The target is an Imm8 family immunity protein from Acinetobacter.

Target sequence: MKAILKSIDWSHENPYEYMPLELSDIYITFTCAIGLENEQGADFFDITVCSPEYLISNDMFENKIIRHVLLVRDYDFEIILNIINKYIDKCDGNDISFKLSRYFQWEYEDYIVSENNF

Starting minibinder sequence: SAEEAQAIIDRMADALKEYVETRSEEAFQRFIDLKAQLLDEDDKELLYSVAPEPAGGISDPATLIAAHQ

Predicted complex (target, then binder):
Amino acid sequence: MKAILKSIDWSHENPYEYMPLELSDIYITFTCAIGLENEQGADFFDITVCSPEYLISNDMFENKIIRHVLLVRDYDFEIILNIINKYIDKCDGNDISFKLSRYFQWEYEDYIVSENNF
Amino acid sequence: SAEEAQAIIDRMADALKEYVETRSEEAFQRFIDLKAQLLDEDDKELLYSVAPEPAGGISDPATLIAAHQ
């Protein structure tokens, strides 16, 4: 079974039209709809895209475990999209959502952990 | 070992700080090479497949170390 990206959105504006003030200073969380290639439907996954400057300025190495972040040096949505698709392509076979949750924040991840820790 | 992983993470932070200060391509490549040492072979392959672009593919650095166990 093969997962594909069905949509990618950002709540503030169209990622294709976004022009940051500085290409090298970004912090954006995208919501990705990812599902099986030959089926309707998808689960939602979040990925945070940020720059090295943001990561260092916010002490993200020192303060907390920071999960599901894609580091990019400059904002280029086509490149970001290509990278996201390469990570999705790695997640094939069985247990697709579990494999995806290694790289993306799965919408049910916190629910399953908090509800099923018996 | 957790000590070895932490040393690598400290060097990653130093390399990334250097990149931010100088924009040195060597410093960024050193960050990528250090991150690769924390990854299994499949994730190394993926990282290097995206690293030639302006972006360095990265999940949360802390999830790649055993110290969060």

All structures and binding changes here are computed predictions, not measurements.

Q: The binder's E53 makes a backbone hydrogen bond with target R73. What does E53M do?

A: The modelled interface is about as good as before, so the starting design remains the reference, the best so far and the basis for the next mutant. M53 packs against target I79, I83 and K86, but the pose shifts, and losses at binder S49 and I58 may offset that gain.

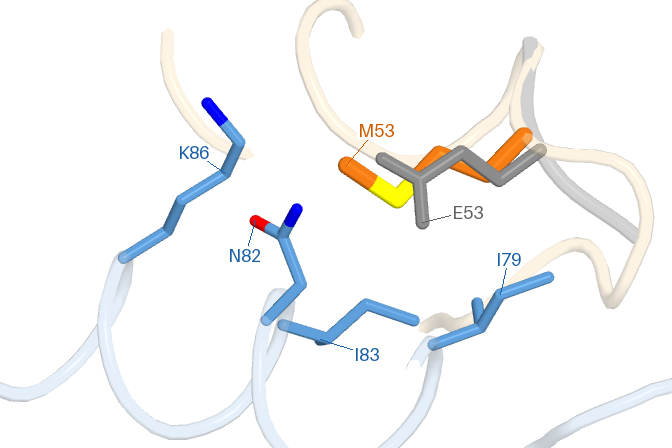
E53M, with the old side chain gray, the new one orange, and target I79, N82, I83 and K86 blue. Each close-up shows one of several predicted models, with close polar atoms joined by dashes; the description keeps to bonds found in a majority of the models.

Q: Binder T63, in helix 4, only grazes target R67. How does T63A fare?

A: The modelled interface holds level. A63 has no stable contact, suggesting that threonine contributes little here.

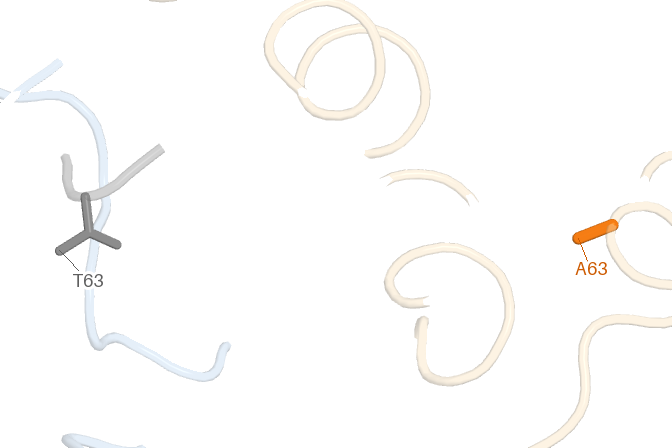
T63A, with the old binder overlaid on the new pose and no target residue nearby.

Q: What about A13V, where the binder's first helix meets target F61?

A: There is no real change in the modelled interface. V13 still touches F61, and in a shifted pose binder V20 gains target I56 while binder F31 loses F61, perhaps an even trade.

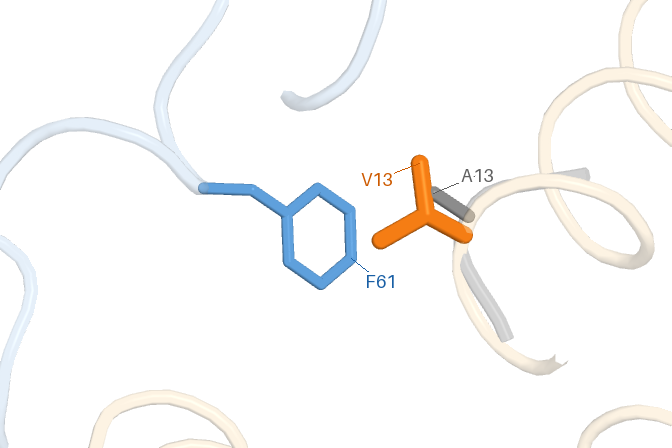
A13V beside target F61.

Q: Binder D43 forms a salt bridge with target R102, and hydrogen-bonds and packs with target Y103. What follows from D43N?

A: The modelled interface deteriorates. N43 holds neither partner, the pose shifts, and binder D40 also loses its bridge to R102. Asparagine is similar in size but neutral, so the negative charge probably matters.

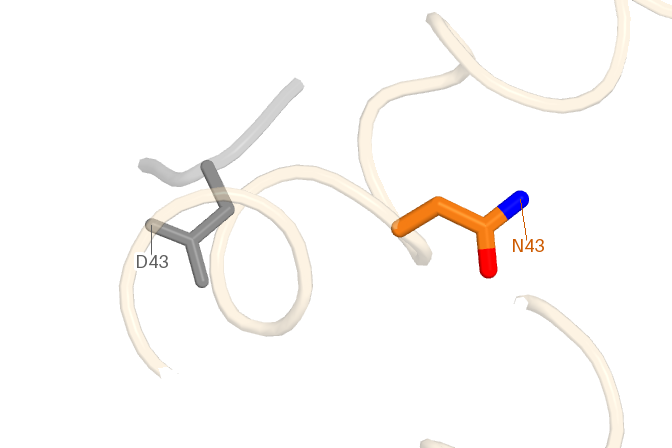
D43N, with the old binder overlaid on the new pose and no target residue within range.

Q: Binder V20 rests against target P52 and E53. What happens with V20Y?

A: The modelled interface deteriorates sharply. No reliable pose emerges, so there are no contacts to interpret, though the tyrosine ring may be too large for the site.

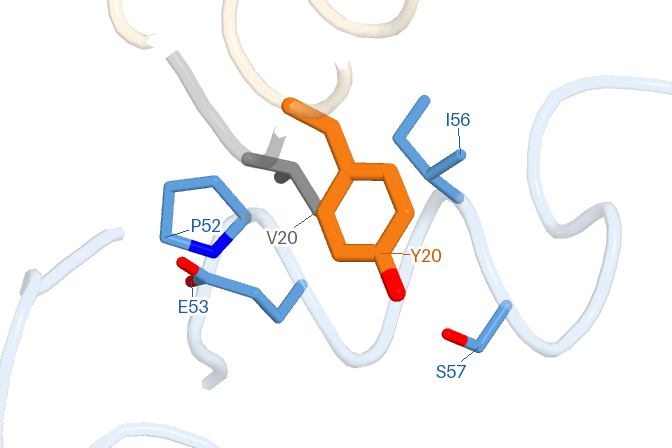
V20Y with target P52, E53, I56 and S57.

Q: T63K replaces the binder threonine that brushes target R67. What is the effect?

A: This mutant's modelled interface deteriorates. K63 finds no lasting partner, and as the pose shifts, binder L16 loses target L71 and binder I58 loses target L70. A positive charge near an arginine may be unfavorable.

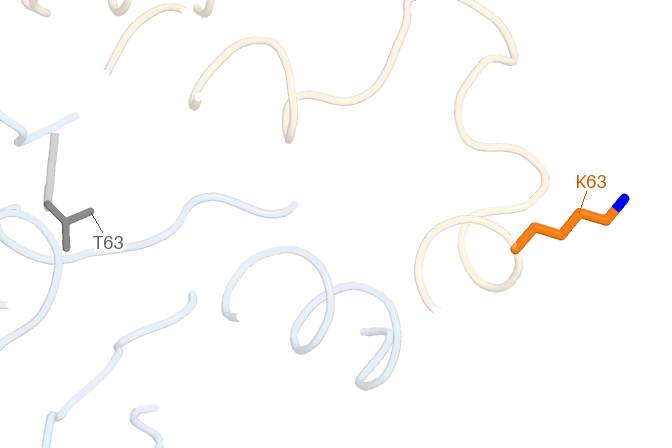
T63K, with the old binder superimposed on the new pose and no target residue close by.

Q: In a binder loop, P54 pairs its backbone with target R73 and touches target I79. What does P54G bring?

A: The modelled interface improves greatly, and this mutant becomes the reference. G54 gives up I79 but keeps the R73 bond. Binder G57 gains a backbone hydrogen bond with target L71, and binder E45 a salt bridge with target K90. Glycine's flexibility plausibly lets the following strand settle against the target's strand.

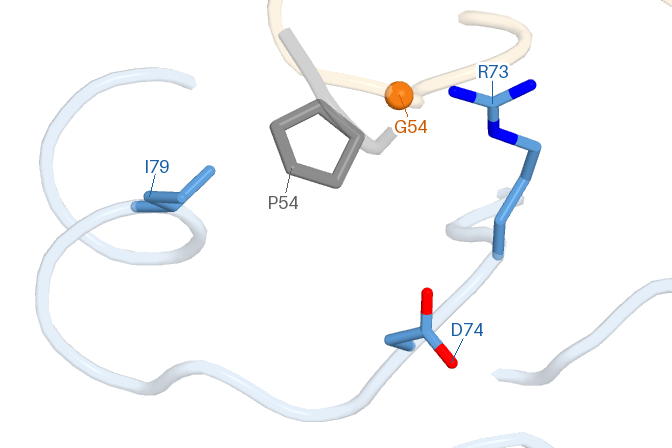
P54G near target R73, D74 and I79.

Q: Binder T63 now lightly touches target R102. How does T63Q compare?

A: The modelled interface deteriorates severely. Q63 has no stable partner, and the backbone bonds to target R73 and L71 move from binder G54 and G57 to binder E53 and A55. That slipped pairing may be the cost, though the contacts do not explain why it slips.

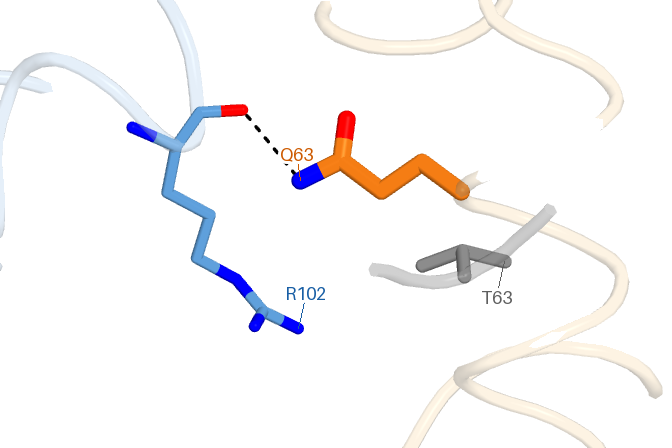
T63Q with target R102.

Q: Binder F28, in helix 2, lies against target R73. What comes of F28W?

A: The modelled interface is no better or worse. The larger ring keeps R73 and reaches target L71, but binder L16 loses L71, so one contact seems to replace another.

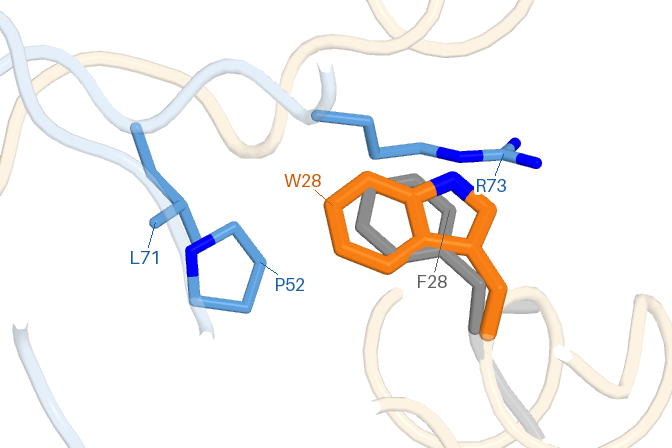
F28W among target P52, L71 and R73.

Q: On the binder's strand, S59 touches target I66 and pairs its backbone with target V69. What does S59L do?

A: The modelled interface improves, making P54G+S59L the reference. L59 keeps both contacts and adds target F61, which also gains binder I9 while losing binder M12 and F31. Leucine likely suits this hydrophobic patch better than a small polar serine.

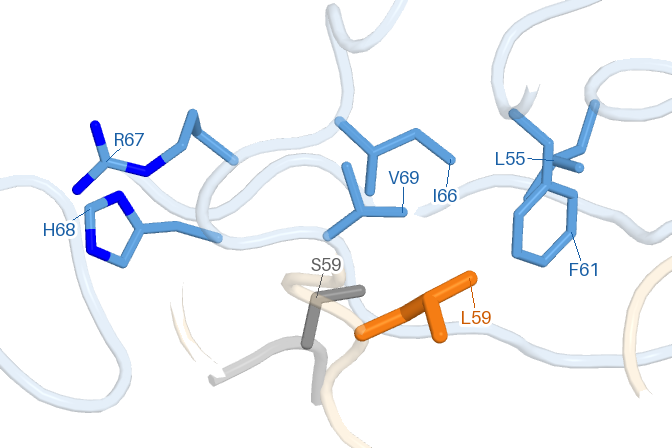
S59L with target L55, F61, I66 and V69.

Q: Binder V50, in helix 3, leans on target I83. How does V50T turn out?

A: It leaves the modelled interface about level. Threonine has nearly valine's shape, which probably explains why the I83 contact survives.

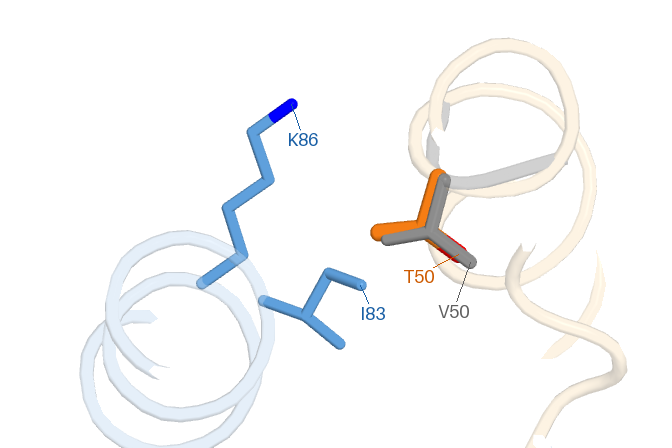
V50T beside target I83 and K86.

Q: Binder E53 now has a hydrogen bond to target N82 and a salt bridge to target K86. What about E53Q?

A: The modelled interface holds steady. Q53 hydrogen-bonds to both residues, so this charge appears dispensable.

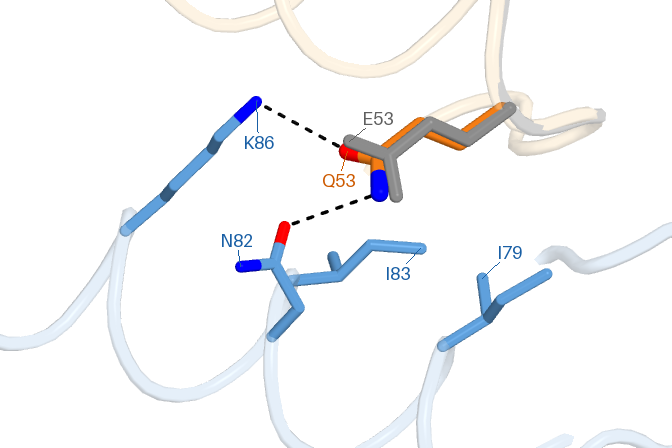
E53Q with target I79, N82, I83 and K86.

Q: Binder L59 contacts target F61 and I66, with a backbone bond to target V69. What is the result of L59W?

A: The modelled interface deteriorates. W59 retains F61 and the backbone bond and packs against V69, but both it and binder P61 lose I66. Tryptophan may be too bulky to sit as leucine does.

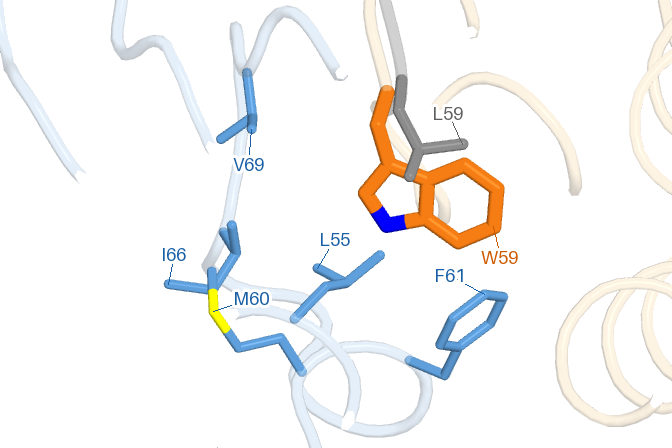
L59W among target L55, M60, F61, I66 and V69.

Q: Binder I58 nestles among target I47, L70, Y87 and Y103, with a backbone hydrogen bond to Y87. How does I58V do?

A: On balance the modelled interface is unchanged. The shorter valine keeps both tyrosines but loses I47 and L70. Binder M12 and F31 regain target F61, which may compensate.

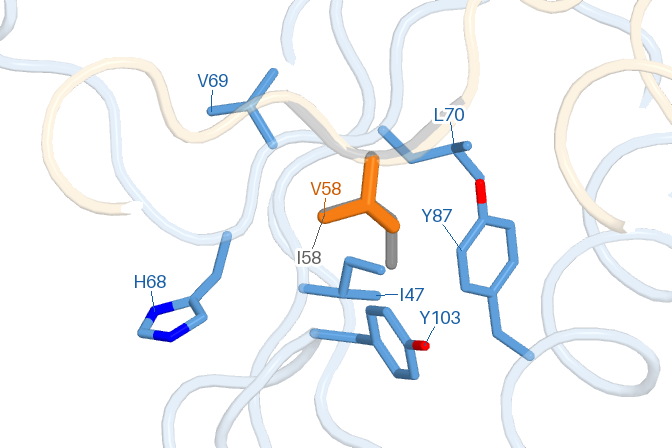
I58V with target I47, L70, Y87 and Y103.

Q: Binder G57 pairs its backbone with target L71. What happens with G57Y?

A: The modelled interface deteriorates steeply. Y57 touches target H68, V69, L70, Y87, Y103 and F104, yet its L71 bond is gone, as is the bond from binder G54 to target R73. The ring apparently finds room at the expense of strand pairing.

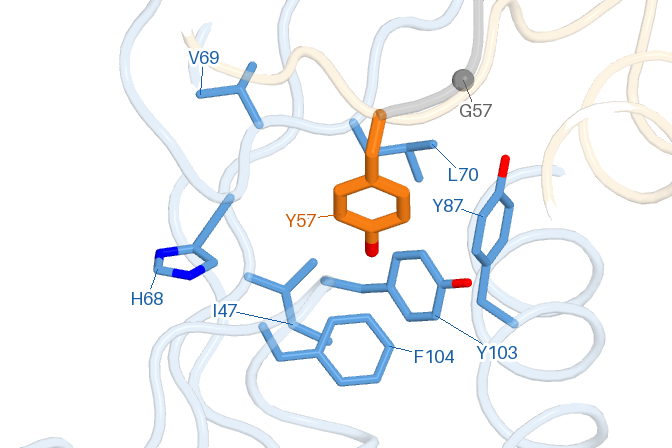
G57Y, with the old binder overlaid on the new pose, near target H68, V69, L70, Y87, Y103 and F104.

Q: Binder L16 sits against target P52, I56 and L71. What follows from L16W?

A: A large deterioration of the modelled interface follows. W16 keeps P52 and L71 but trades I56 for target L55, and binder K17 loses I56 too. The big ring probably disturbs the seating of helix 1.

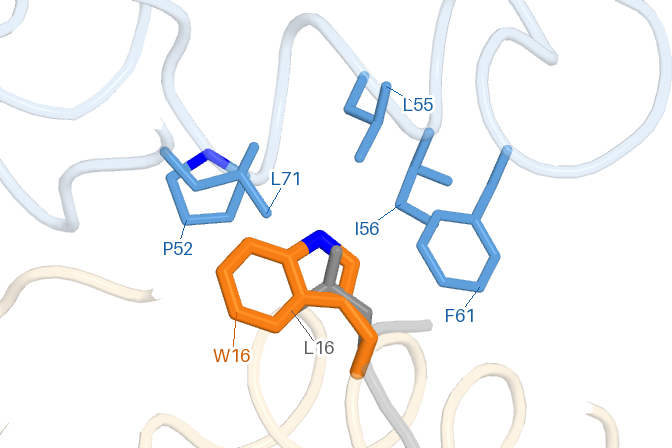
L16W among target P52, L55, I56, F61 and L71.

Q: In the P54G+S59L reference, binder T63 has no steady partner. What does T63Q do here?

A: The modelled interface improves, and the substitution joins the reference. Q63 packs against target R102 and hydrogen-bonds to its backbone, while binder D60 gains a bond to the backbone of target H68. The same substitution is strongly unfavorable without S59L, so leucine may position this segment where glutamine can reach a partner.

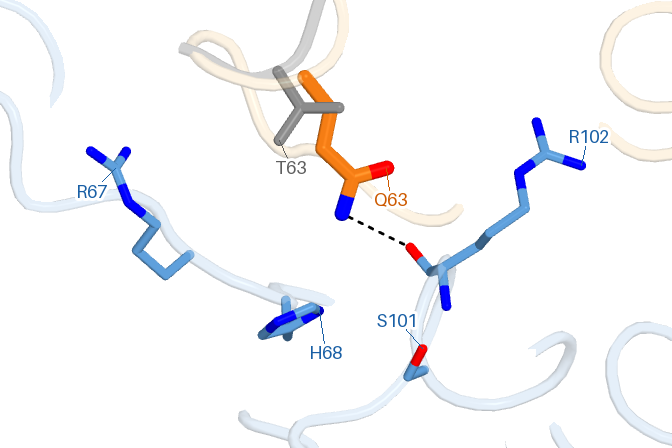
T63Q with target R67, H68, S101 and R102.

Q: How does V50Q fare, at the binder valine touching target I83?

A: The modelled interface comes out much the same. Q50 keeps I83 and adds a hydrogen bond to target Y87, perhaps offset by the loss of the backbone bond between binder S49 and target K86.

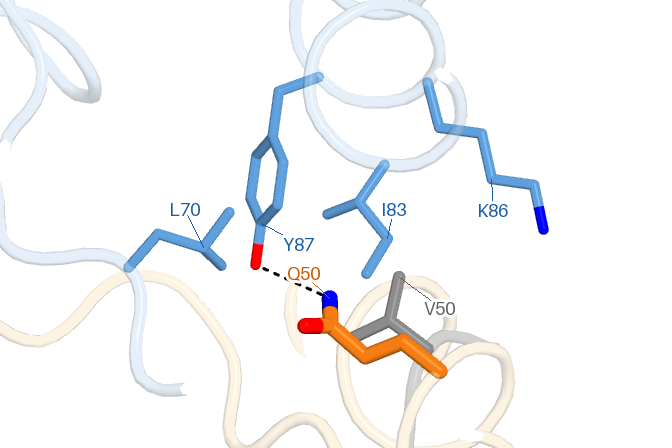
V50Q with target L70, I83, K86 and Y87.

The best variant overall is P54G+S59L+T63Q, whose modelled interface is confidently predicted and greatly improved over the start.

Its sequence: SAEEAQAIIDRMADALKEYVETRSEEAFQRFIDLKAQLLDEDDKELLYSVAPEGAGGILDPAQLIAAHQ

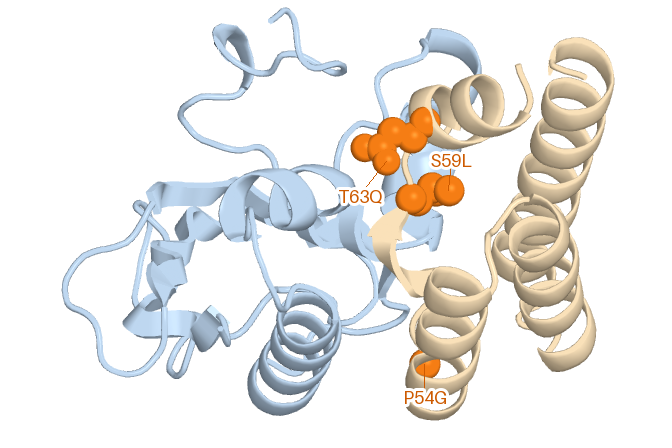
The whole complex, with the target pale blue, the binder pale orange and P54G+S59L+T63Q as orange spheres.

Against this target, the predictions favor a binder loop and strand whose backbone pairs with target V69, L71 and R73. Glycine is preferred to proline at binder position 54 and to tyrosine at 57. Beside them, isoleucine or valine serves at 58, facing target Y87 and Y103, and leucine outranks both serine and tryptophan at 59, facing target I66. Glutamine at binder 63 is favored only with that leucine present.

The predictions also favor moderately sized aliphatic side chains at binder 16 and 20, against target P52 and I56, and a negative charge at binder 43 for target R102 and Y103. Binder positions 13, 28, 50 and 53 tolerate the substitutions tried. The changes to avoid in the binder are neutralizing D43, putting lysine at 63, and placing large aromatic rings at 16, 20, 57 or 59, even where a ring touches more of the target.